# A nanobody against a Microbacteriaceae thioredoxin family protein

Target, a thioredoxin family protein from Microbacteriaceae: MKIEVLHIDDCPNWEAAGVRVKEALAELGDVSTVVDFRLLSTPDEAARTPFAGSPTISVDGEDLFPSEGRTSDLACRIYFTPDGLAGLPTVQQLIEAIEHHEH

Starting nanobody: QVQLQESGGGLVQAGGSLRLSCAASGRISSNALMGWYRQAPGKERELVATINSNGYARYADSVRGRFTIARDNAKNTVYLQMNSLNPEDTAVYYCNAADLPLGSDEVYEYWGQGTQVTVSS

Folding the sequences together gives this model.
């Protein structure tokens, strides 16, 4: 399983996204999965990825939170969470999404 | 500051249709999420529909197949076409814009004043 955090410079939530992904992996008992950060600097770079706004979390090249919002525009991403709209998914959402992806 | 103005509410018989409009003014990011929420008397406000800047729509299960959200980015306007209305759709409908601008780590939400939709049996 390969996890990437796709991000742009102007959206500051990418580091916190990585922390939350690592917390979710730890809760799942996964000590071996590496979380990579991938900076996208141009629309062409974003177009070659499943980017849907920064940060996008991809697992094996697929958006962990699938949407029809895939874009090459270098913009920040809004997530629906139980606590309201936010710039990041919750750790619990990440746990459930990673677990679902493995099935 | 973003300001949202709803219109199109009113009284309609069950089975009827209404079209809500919401015009946004002020500075809003091109990636802003726009949508509609509703609140019936004695209930919590609930999501009805959202639409992102790429036109991807999400719907509450209770309205899926009956309501359609659309967005005109050139006019900064979002629409809600409500078909096959029933009395349970009676509520105040609020326009919402959620913006996460470049440089920010917080979502800013803006709300309209609400427009009443009443569906008589």
């Amino acid at each position: 399983m390969k996890i990437e955090v796709l991000h742009i410079d102007d959206c500051p939530n990418w580091e916190a996204a990585g922390v939350r992904v690592k917390e979710a992996l730890a809760e799942l008992g996964d000590v071996s999965t590496v979380v990579d950060f991938r900076l996208l600097s141009t629309p062409d770079e974003a177009a070659r990825t499943p980017f849907a706004g920064s940060p996008t979390i991809s697992v094996d090249g697929e958006d962990l939170f699938p949407s029809e919002g895939r874009t090459s525009d270098l913009a920040c991403r809004i997530y629906f969470t139980p606590d309201g709209l936010a710039g990041l998914p919750t750790v619990q959402q990440l746990i459930e999404a990673i677990e679902h992806h493995e099935h | 500051q973003v300001q949202l103005q709803e219109s199109g509410g009113g009284l309609v018989q069950a089975g009827g249709s209404l079209r809500l409009s919401c015009a946004a003014s002020g500075r809003i990011s091109s990636n802003a999420l726009m949508g509609w929420y509703r609140q019936a008397p004695g209930k919590e406000r609930e999501l009805v529909a959202t639409i992102n800047s790429n036109g991807y729509a999400r719907y509450a299960d209770s309205v899926r197949g009956r309501f359609t959200i659309a967005r005109d980015n050139a006019k900064n306007t979002v629409y809600l076409q409500m078909n096959s209305l029933n009395p349970e759709d009676t509520a105040v409908y609020y326009c919402n814009a959620a913006d996460l601008p470049l440089g920010s780590d917080e979502v800013y939400e803006y709300w309209g004043q609400g427009t009443q939709v009443t569906v008589s049996s």

The site consisted mostly of target loops. The nanobody's CDR2 lay along target Ser67 to Arg70, while CDR1 met Ala75 and Cys76, and CDR3 reached Asp10 and Asn13. All three shared a hydrophobic patch formed by target Ile78, Phe80 and Leu85. Both chains are numbered sequentially, with no antibody scheme.

All structures and binding effects here are computed estimates that would need testing at the bench. Each trial was compared with the parent sequence, the best design up to that point.

## Around target Cys76 and Glu68

The first trial paired N31S with Y56F, and the calculation showed no real preference. Binder Asn31 had packed on target Ala75 and hydrogen-bonded to the Cys76 backbone; the shorter serine only grazed them. Binder Phe56 kept the tyrosine's contact with target Glu68 but lost Ser67. The lost contacts apparently mattered little, and the parent sequence stayed.

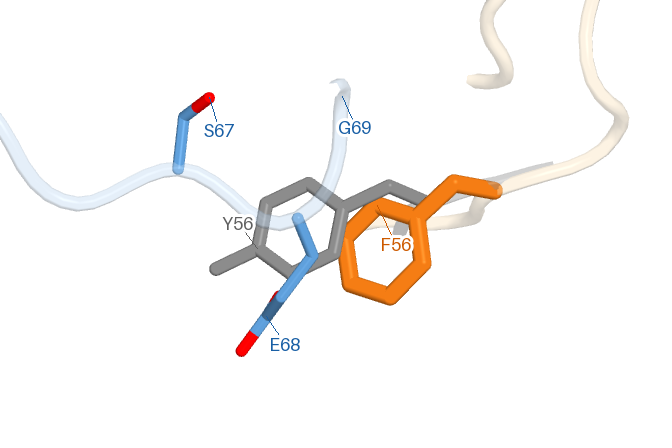
Y56F beside target Ser67, Glu68 and Gly69, with the old side chain gray, the new one orange and target residues blue. The close-ups each come from a single predicted structure, whose polar contacts are dashed; the text follows the consensus of the predictions, so the two can differ.

R58I, L102T and V107L together were expected to give a much weaker binder. Binder Ile58 still met target Phe80, and Leu107 kept the valine's hydrophobic partners. The small Thr102, however, lost the leucine's packing on target Asp10, and hydrogen bonds to target Arg70 and Asn13 disappeared elsewhere. No single swap could be blamed, and all were dropped.

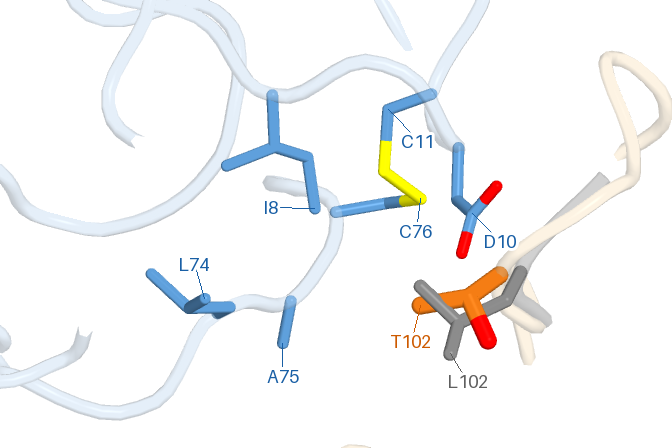
L102T among target Ile8, Asp10, Cys11 and Leu74 to Cys76.

L100R was disfavored by the calculation and discarded. Like the leucine, binder Arg100 packed on target Cys76 and Ile78, and it added hydrogen bonds to Asn13 and the backbones of Ser54, Arg77 and Gly87. Binder Asp105 meanwhile lost its bond to target Asn13. Burying a charge here probably cost more than the new bonds repaid.

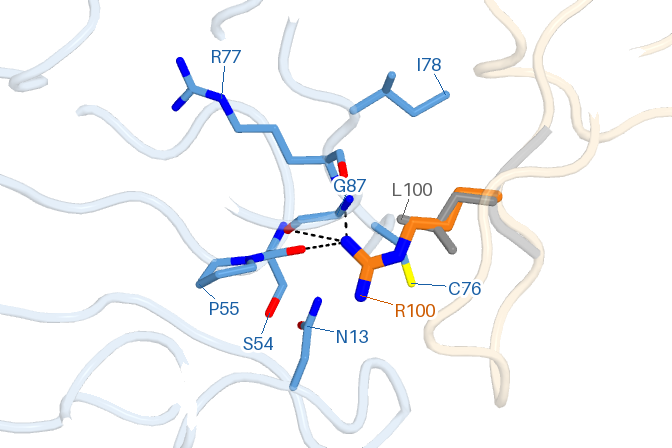
L100R with target Asn13, Ser54, Cys76, Ile78 and Gly87.

With N52R and Y56G, the design was expected to be a stronger binder. Binder Asn52 had hardly reached the target, whereas arginine formed a salt bridge with target Glu68 and hydrogen-bonded to the Ile78 backbone. Gly56 gave up the tyrosine's packing, and binder Arg58 also paired with Glu68. Removing the ring may have opened this acid to both arginines. The two swaps entered the parent sequence together.

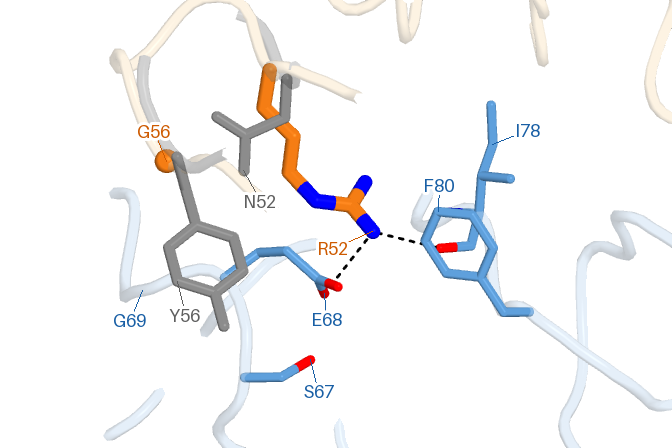
N52R and Y56G near target Glu68, Ile78 and Phe80.

N31H left the predicted binding essentially unchanged. The binder's histidine kept the contact with target Ala75 and added Asp73, evidently to little effect, so it was not adopted.

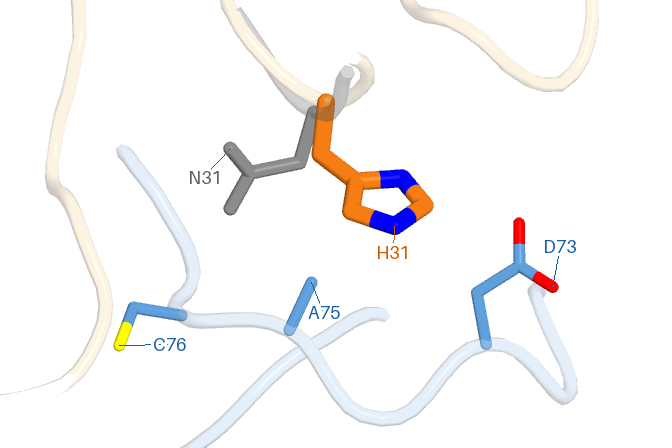
N31H beside target Asp73, Ala75 and Cys76.

## The target's Asp10 edge and the Ile78 backbone

The calculation strongly disfavored N31I, P101I and L102H in combination. None of the new side chains held a steady contact, so packing on target Ala75 and Asp10 was lost. Binder Leu100 also left target Ile78, and Gly103 lost its backbone bond to Asp10. Despite new contacts elsewhere, CDR3 seemed to have shifted, perhaps partly for want of the proline's rigidity. The set was dropped.

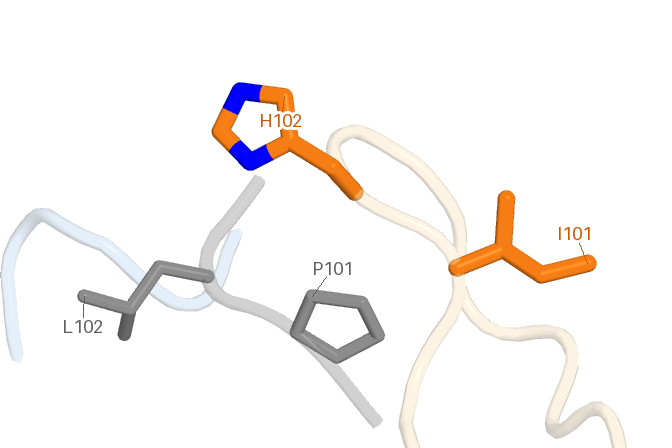
L102H and P101I, with the old binder laid onto the new pose and no target residue close enough to draw.

R52Y with P101R was also expected to be a far weaker binder and was set aside. Binder Tyr52 rested on target Glu68 and Gly69 but lacked the arginine's salt bridge and bond to the Ile78 backbone. Binder Arg58 lost its salt bridge too, while Arg101, like proline, only brushed target Cys76. The lost charge pairing was a plausible cause, though replacing the proline may have contributed.

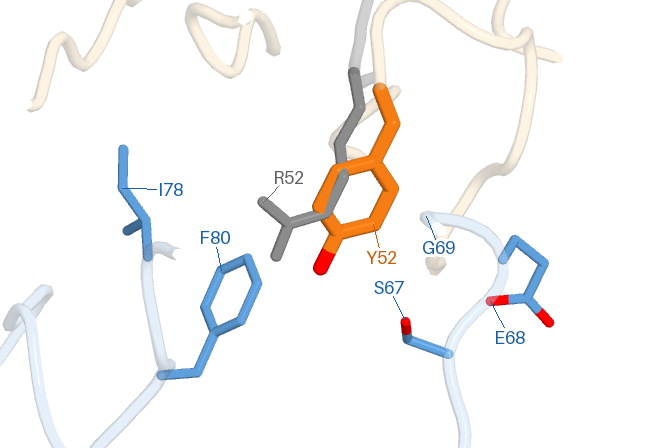
R52Y near target Glu68, Gly69 and Ile78.

The next trial combined N31H, L33Y and D105I, and the calculation favored it. Binder His31 again met target Asp73 and Ala75. Tyr33 traded the leucine's contacts with target Phe80 and Leu85 for a hydrogen bond to the Ile78 backbone, while still packing on that residue. Binder Ile105 settled on target Pro12 and Asn13, which aspartate had only skimmed, and made a backbone bond to Asn13.

Nearby, binder Leu47 picked up target Phe80, and Thr50 met Glu68. Binder Arg52 gave up its salt bridge and Ile78 bond, and reached the backbone of target Ala52. Since N31H alone had been neutral, the gain probably involved one or both other swaps. All three were carried forward.

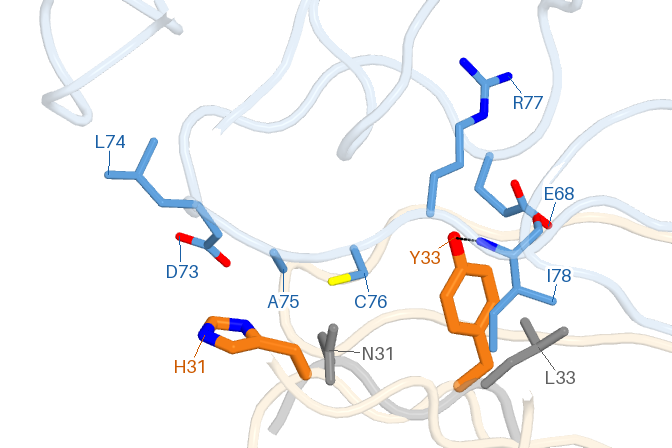
L33Y and N31H with target Glu68 and Asp73 to Ile78.

L102Y was expected to make a stronger binder still. Where leucine had packed only on target Asp10, the binder's tyrosine also covered Cys11 and Cys76 and hydrogen-bonded to the Leu74 backbone. Binder His31 gained target Cys76 as well. A broad ring with a polar tip seemed to suit this gap between two target loops, and it joined the parent sequence.

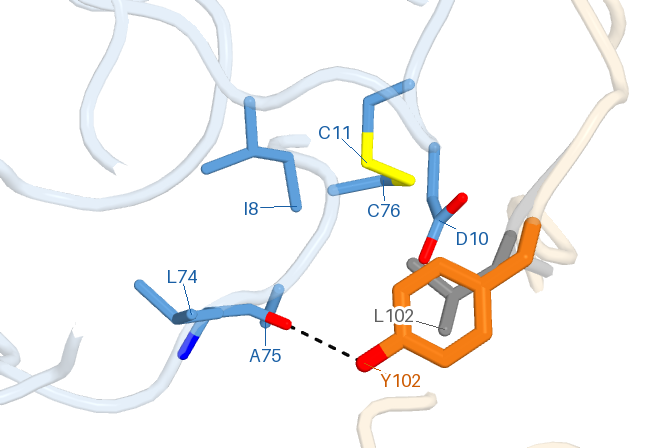
L102Y among target Asp10, Cys11, Leu74 and Cys76.

## CDR2 and the target's loop backbone

R52A was heavily disfavored by the calculation and not kept. Binder Arg52 had been packing on target Glu68 and hydrogen-bonding to the backbones of target Ala52 and Cys76. Alanine could do none of this, and binder Thr50 and Arg58 also lost their packing on Glu68, suggesting that the arginine organized its neighbors.

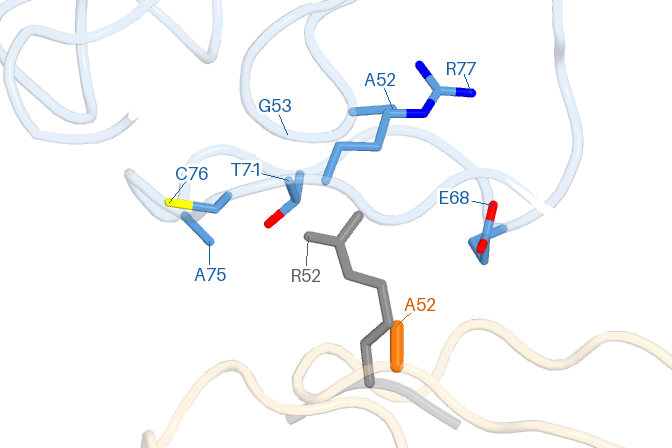
R52A with target Ala52, Glu68 and Cys76.

R52V likewise gave a much weaker predicted binder and was dropped. The binder's valine merely grazed target Gly69, and the neighboring packing on Glu68 again fell away. A little hydrophobic bulk apparently could not replace a long hydrogen-bond donor.

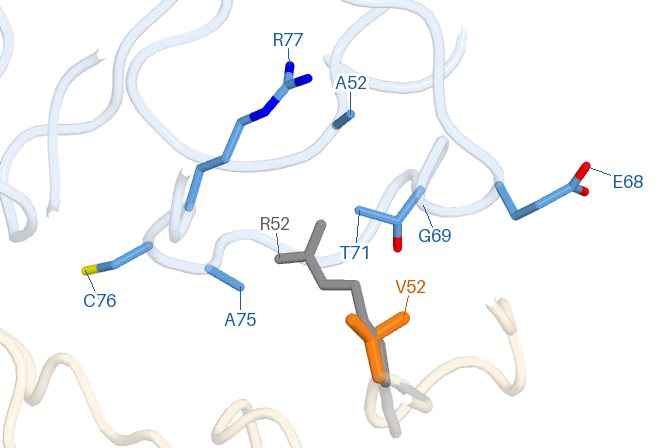
R52V with target Ala52, Glu68, Gly69 and Cys76.

The calculation disfavored S53G, although binder Ser53 had scarcely touched target Asp73. With glycine, which made no steady contact, binder Arg52 exchanged its bond to target Cys76 for one to Gly69, and Asn54 lost its bond to target Arg70. The serine may have helped hold CDR2 in shape, and it stayed.

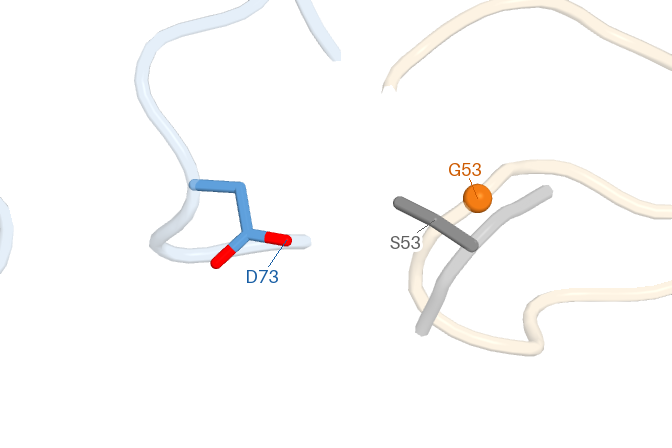
S53G beside target Asp73.

## The hydrophobic patch and its margins

Y33L with S104T was expected to be a weaker binder. Binder Leu33 regained target Phe80 and Leu85 but could not hydrogen-bond to Ile78. Thr104, like serine, stayed at the fringe of target Pro12 and Asn13. Binder Arg52 recovered its salt bridge with target Glu68 but lost its Cys76 bond. This hinted that the backbone bonds were worth more, and neither swap was kept.

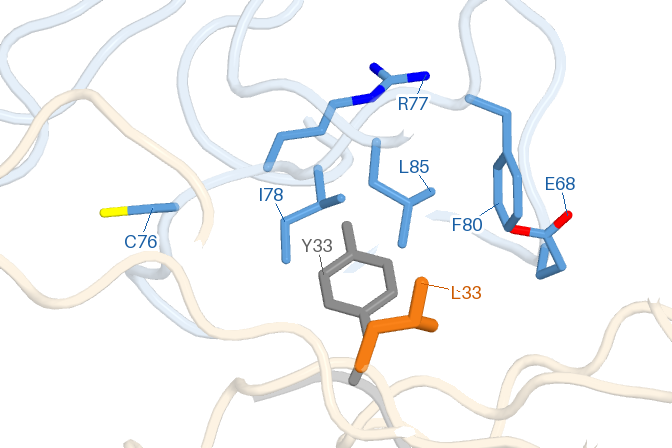
Y33L with target Ile78, Phe80 and Leu85.

Y33F plus R52V was strongly disfavored and discarded. Binder Phe33 packed on target Ile78 and Phe80 without the hydroxyl's bond, and Val52 again lost the arginine's contacts. R52V alone had already been very costly, so this said little about the phenylalanine.

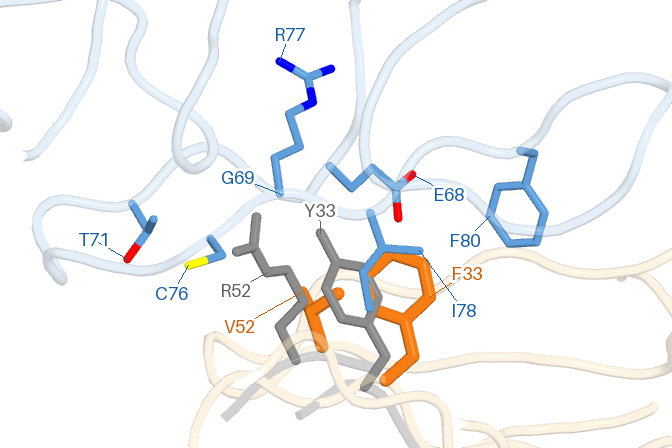
R52V and Y33F near target Glu68, Cys76, Ile78 and Phe80.

After E109W, a far weaker binder was expected, and glutamate was retained. The binder's tryptophan packed on target Leu85 just as glutamate had, so the local contacts did not explain the result. Binder Thr50 lost target Glu68 and Arg52 lost its Cys76 bond, possibly because the bulky ring nudged the whole nanobody.

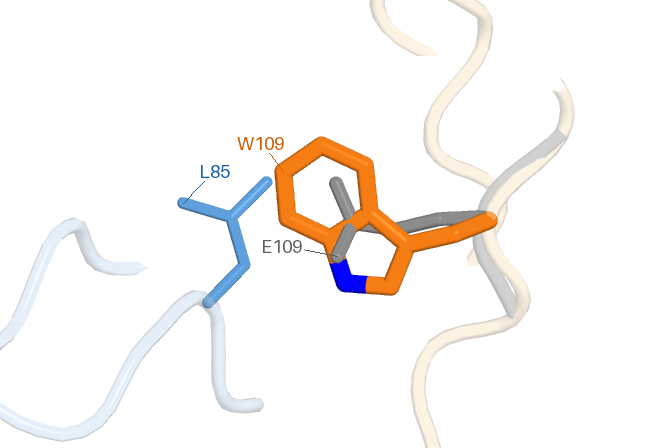
E109W against target Leu85.

## Either side of target Asp73 to Cys76

The calculation strongly disfavored S53L, N54R and L100P, which were dropped. Binder Leu53 found no steady partner, and Arg54 exchanged the asparagine's hydrogen bonds to target Arg70 and Thr71 for a salt bridge with Asp73. Binder Pro100 still packed on target Cys76 and Ile78, but His31 and Arg52 lost their hold on Cys76. Whichever swap was responsible, the new salt bridge did not compensate.

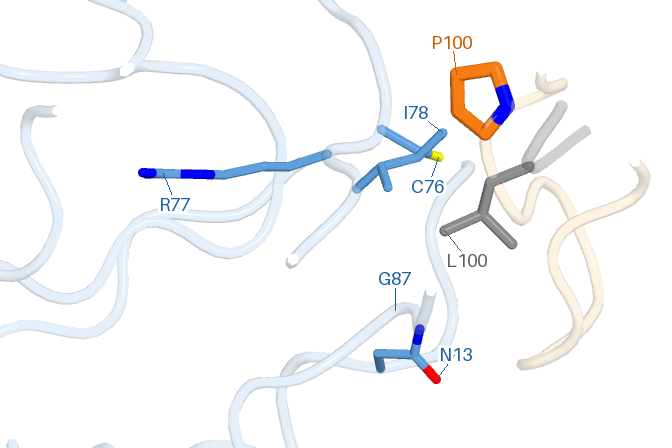
L100P with target Asn13, Cys76, Ile78 and Gly87.

Y33D, R58I and Y102F were expected to yield a much weaker binder and were not adopted. Binder Asp33 lost both packing and hydrogen bonding at target Ile78, and Ile58 lost the arginine's contacts with target Glu68 and Phe80. Binder Phe102 packed broadly but had no hydroxyl for target Leu74. With several anchors removed at once, their separate costs could not be judged.

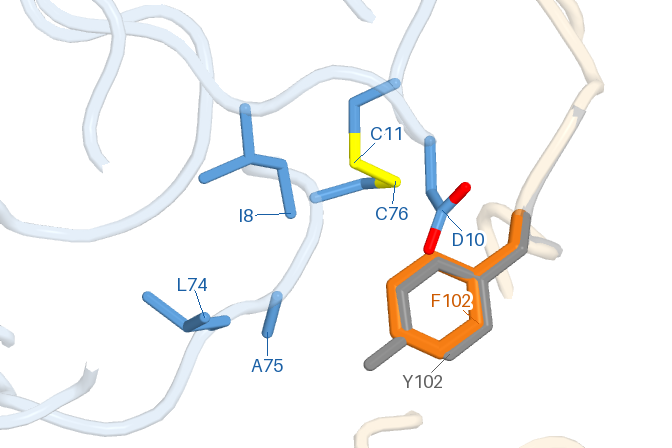
Y102F among target Asp10, Cys11 and Leu74 to Cys76.

## The whole interface

The best design carried N31H, L33Y, N52R, Y56G, L102Y and D105I. The calculation favored it by a wide margin over the start and modelled its interface with confidence.

Final nanobody: QVQLQESGGGLVQAGGSLRLSCAASGRISSHAYMGWYRQAPGKERELVATIRSNGGARYADSVRGRFTIARDNAKNTVYLQMNSLNPEDTAVYYCNAADLPYGSIEVYEYWGQGTQVTVSS

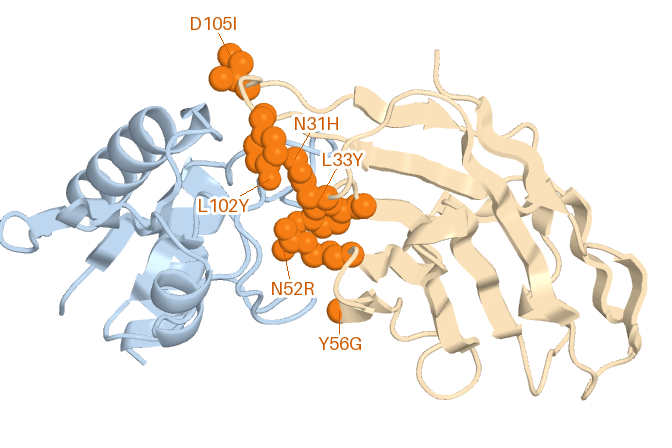
The final complex, with the target pale blue, the binder pale orange and side chains that differ from the start as orange spheres.

The predictions favored side chains that both packed against this target and hydrogen-bonded to its loop backbone. The clearest cases were binder Arg52, reaching target Ala52 and Cys76, and binder Tyr102, reaching target Leu74. Binder Tyr33 played a similar part at target Ile78, though it was never tested alone.

Around these, the favored design used binder Arg58 against target Glu68 and Phe80, Asn54 for target Arg70 and Thr71, and Gly103 for the target's Asp10 backbone. Binder Leu100 and Val107 supplied aliphatic packing on target Ile78, as Ile105 did on Pro12. Glycine at binder position 56 may have left room for the arginines, while position 31 tolerated serine or histidine.

The calculation argued against short nonpolar residues at binder position 52, glycine at 53, arginine at 100 and tryptophan at 109. Replacing binder Pro101 looked risky, although this was tried only alongside other swaps. Extra hydrogen bonds or salt bridges did not by themselves improve predicted binding, and a new contact had to be weighed against those it displaced.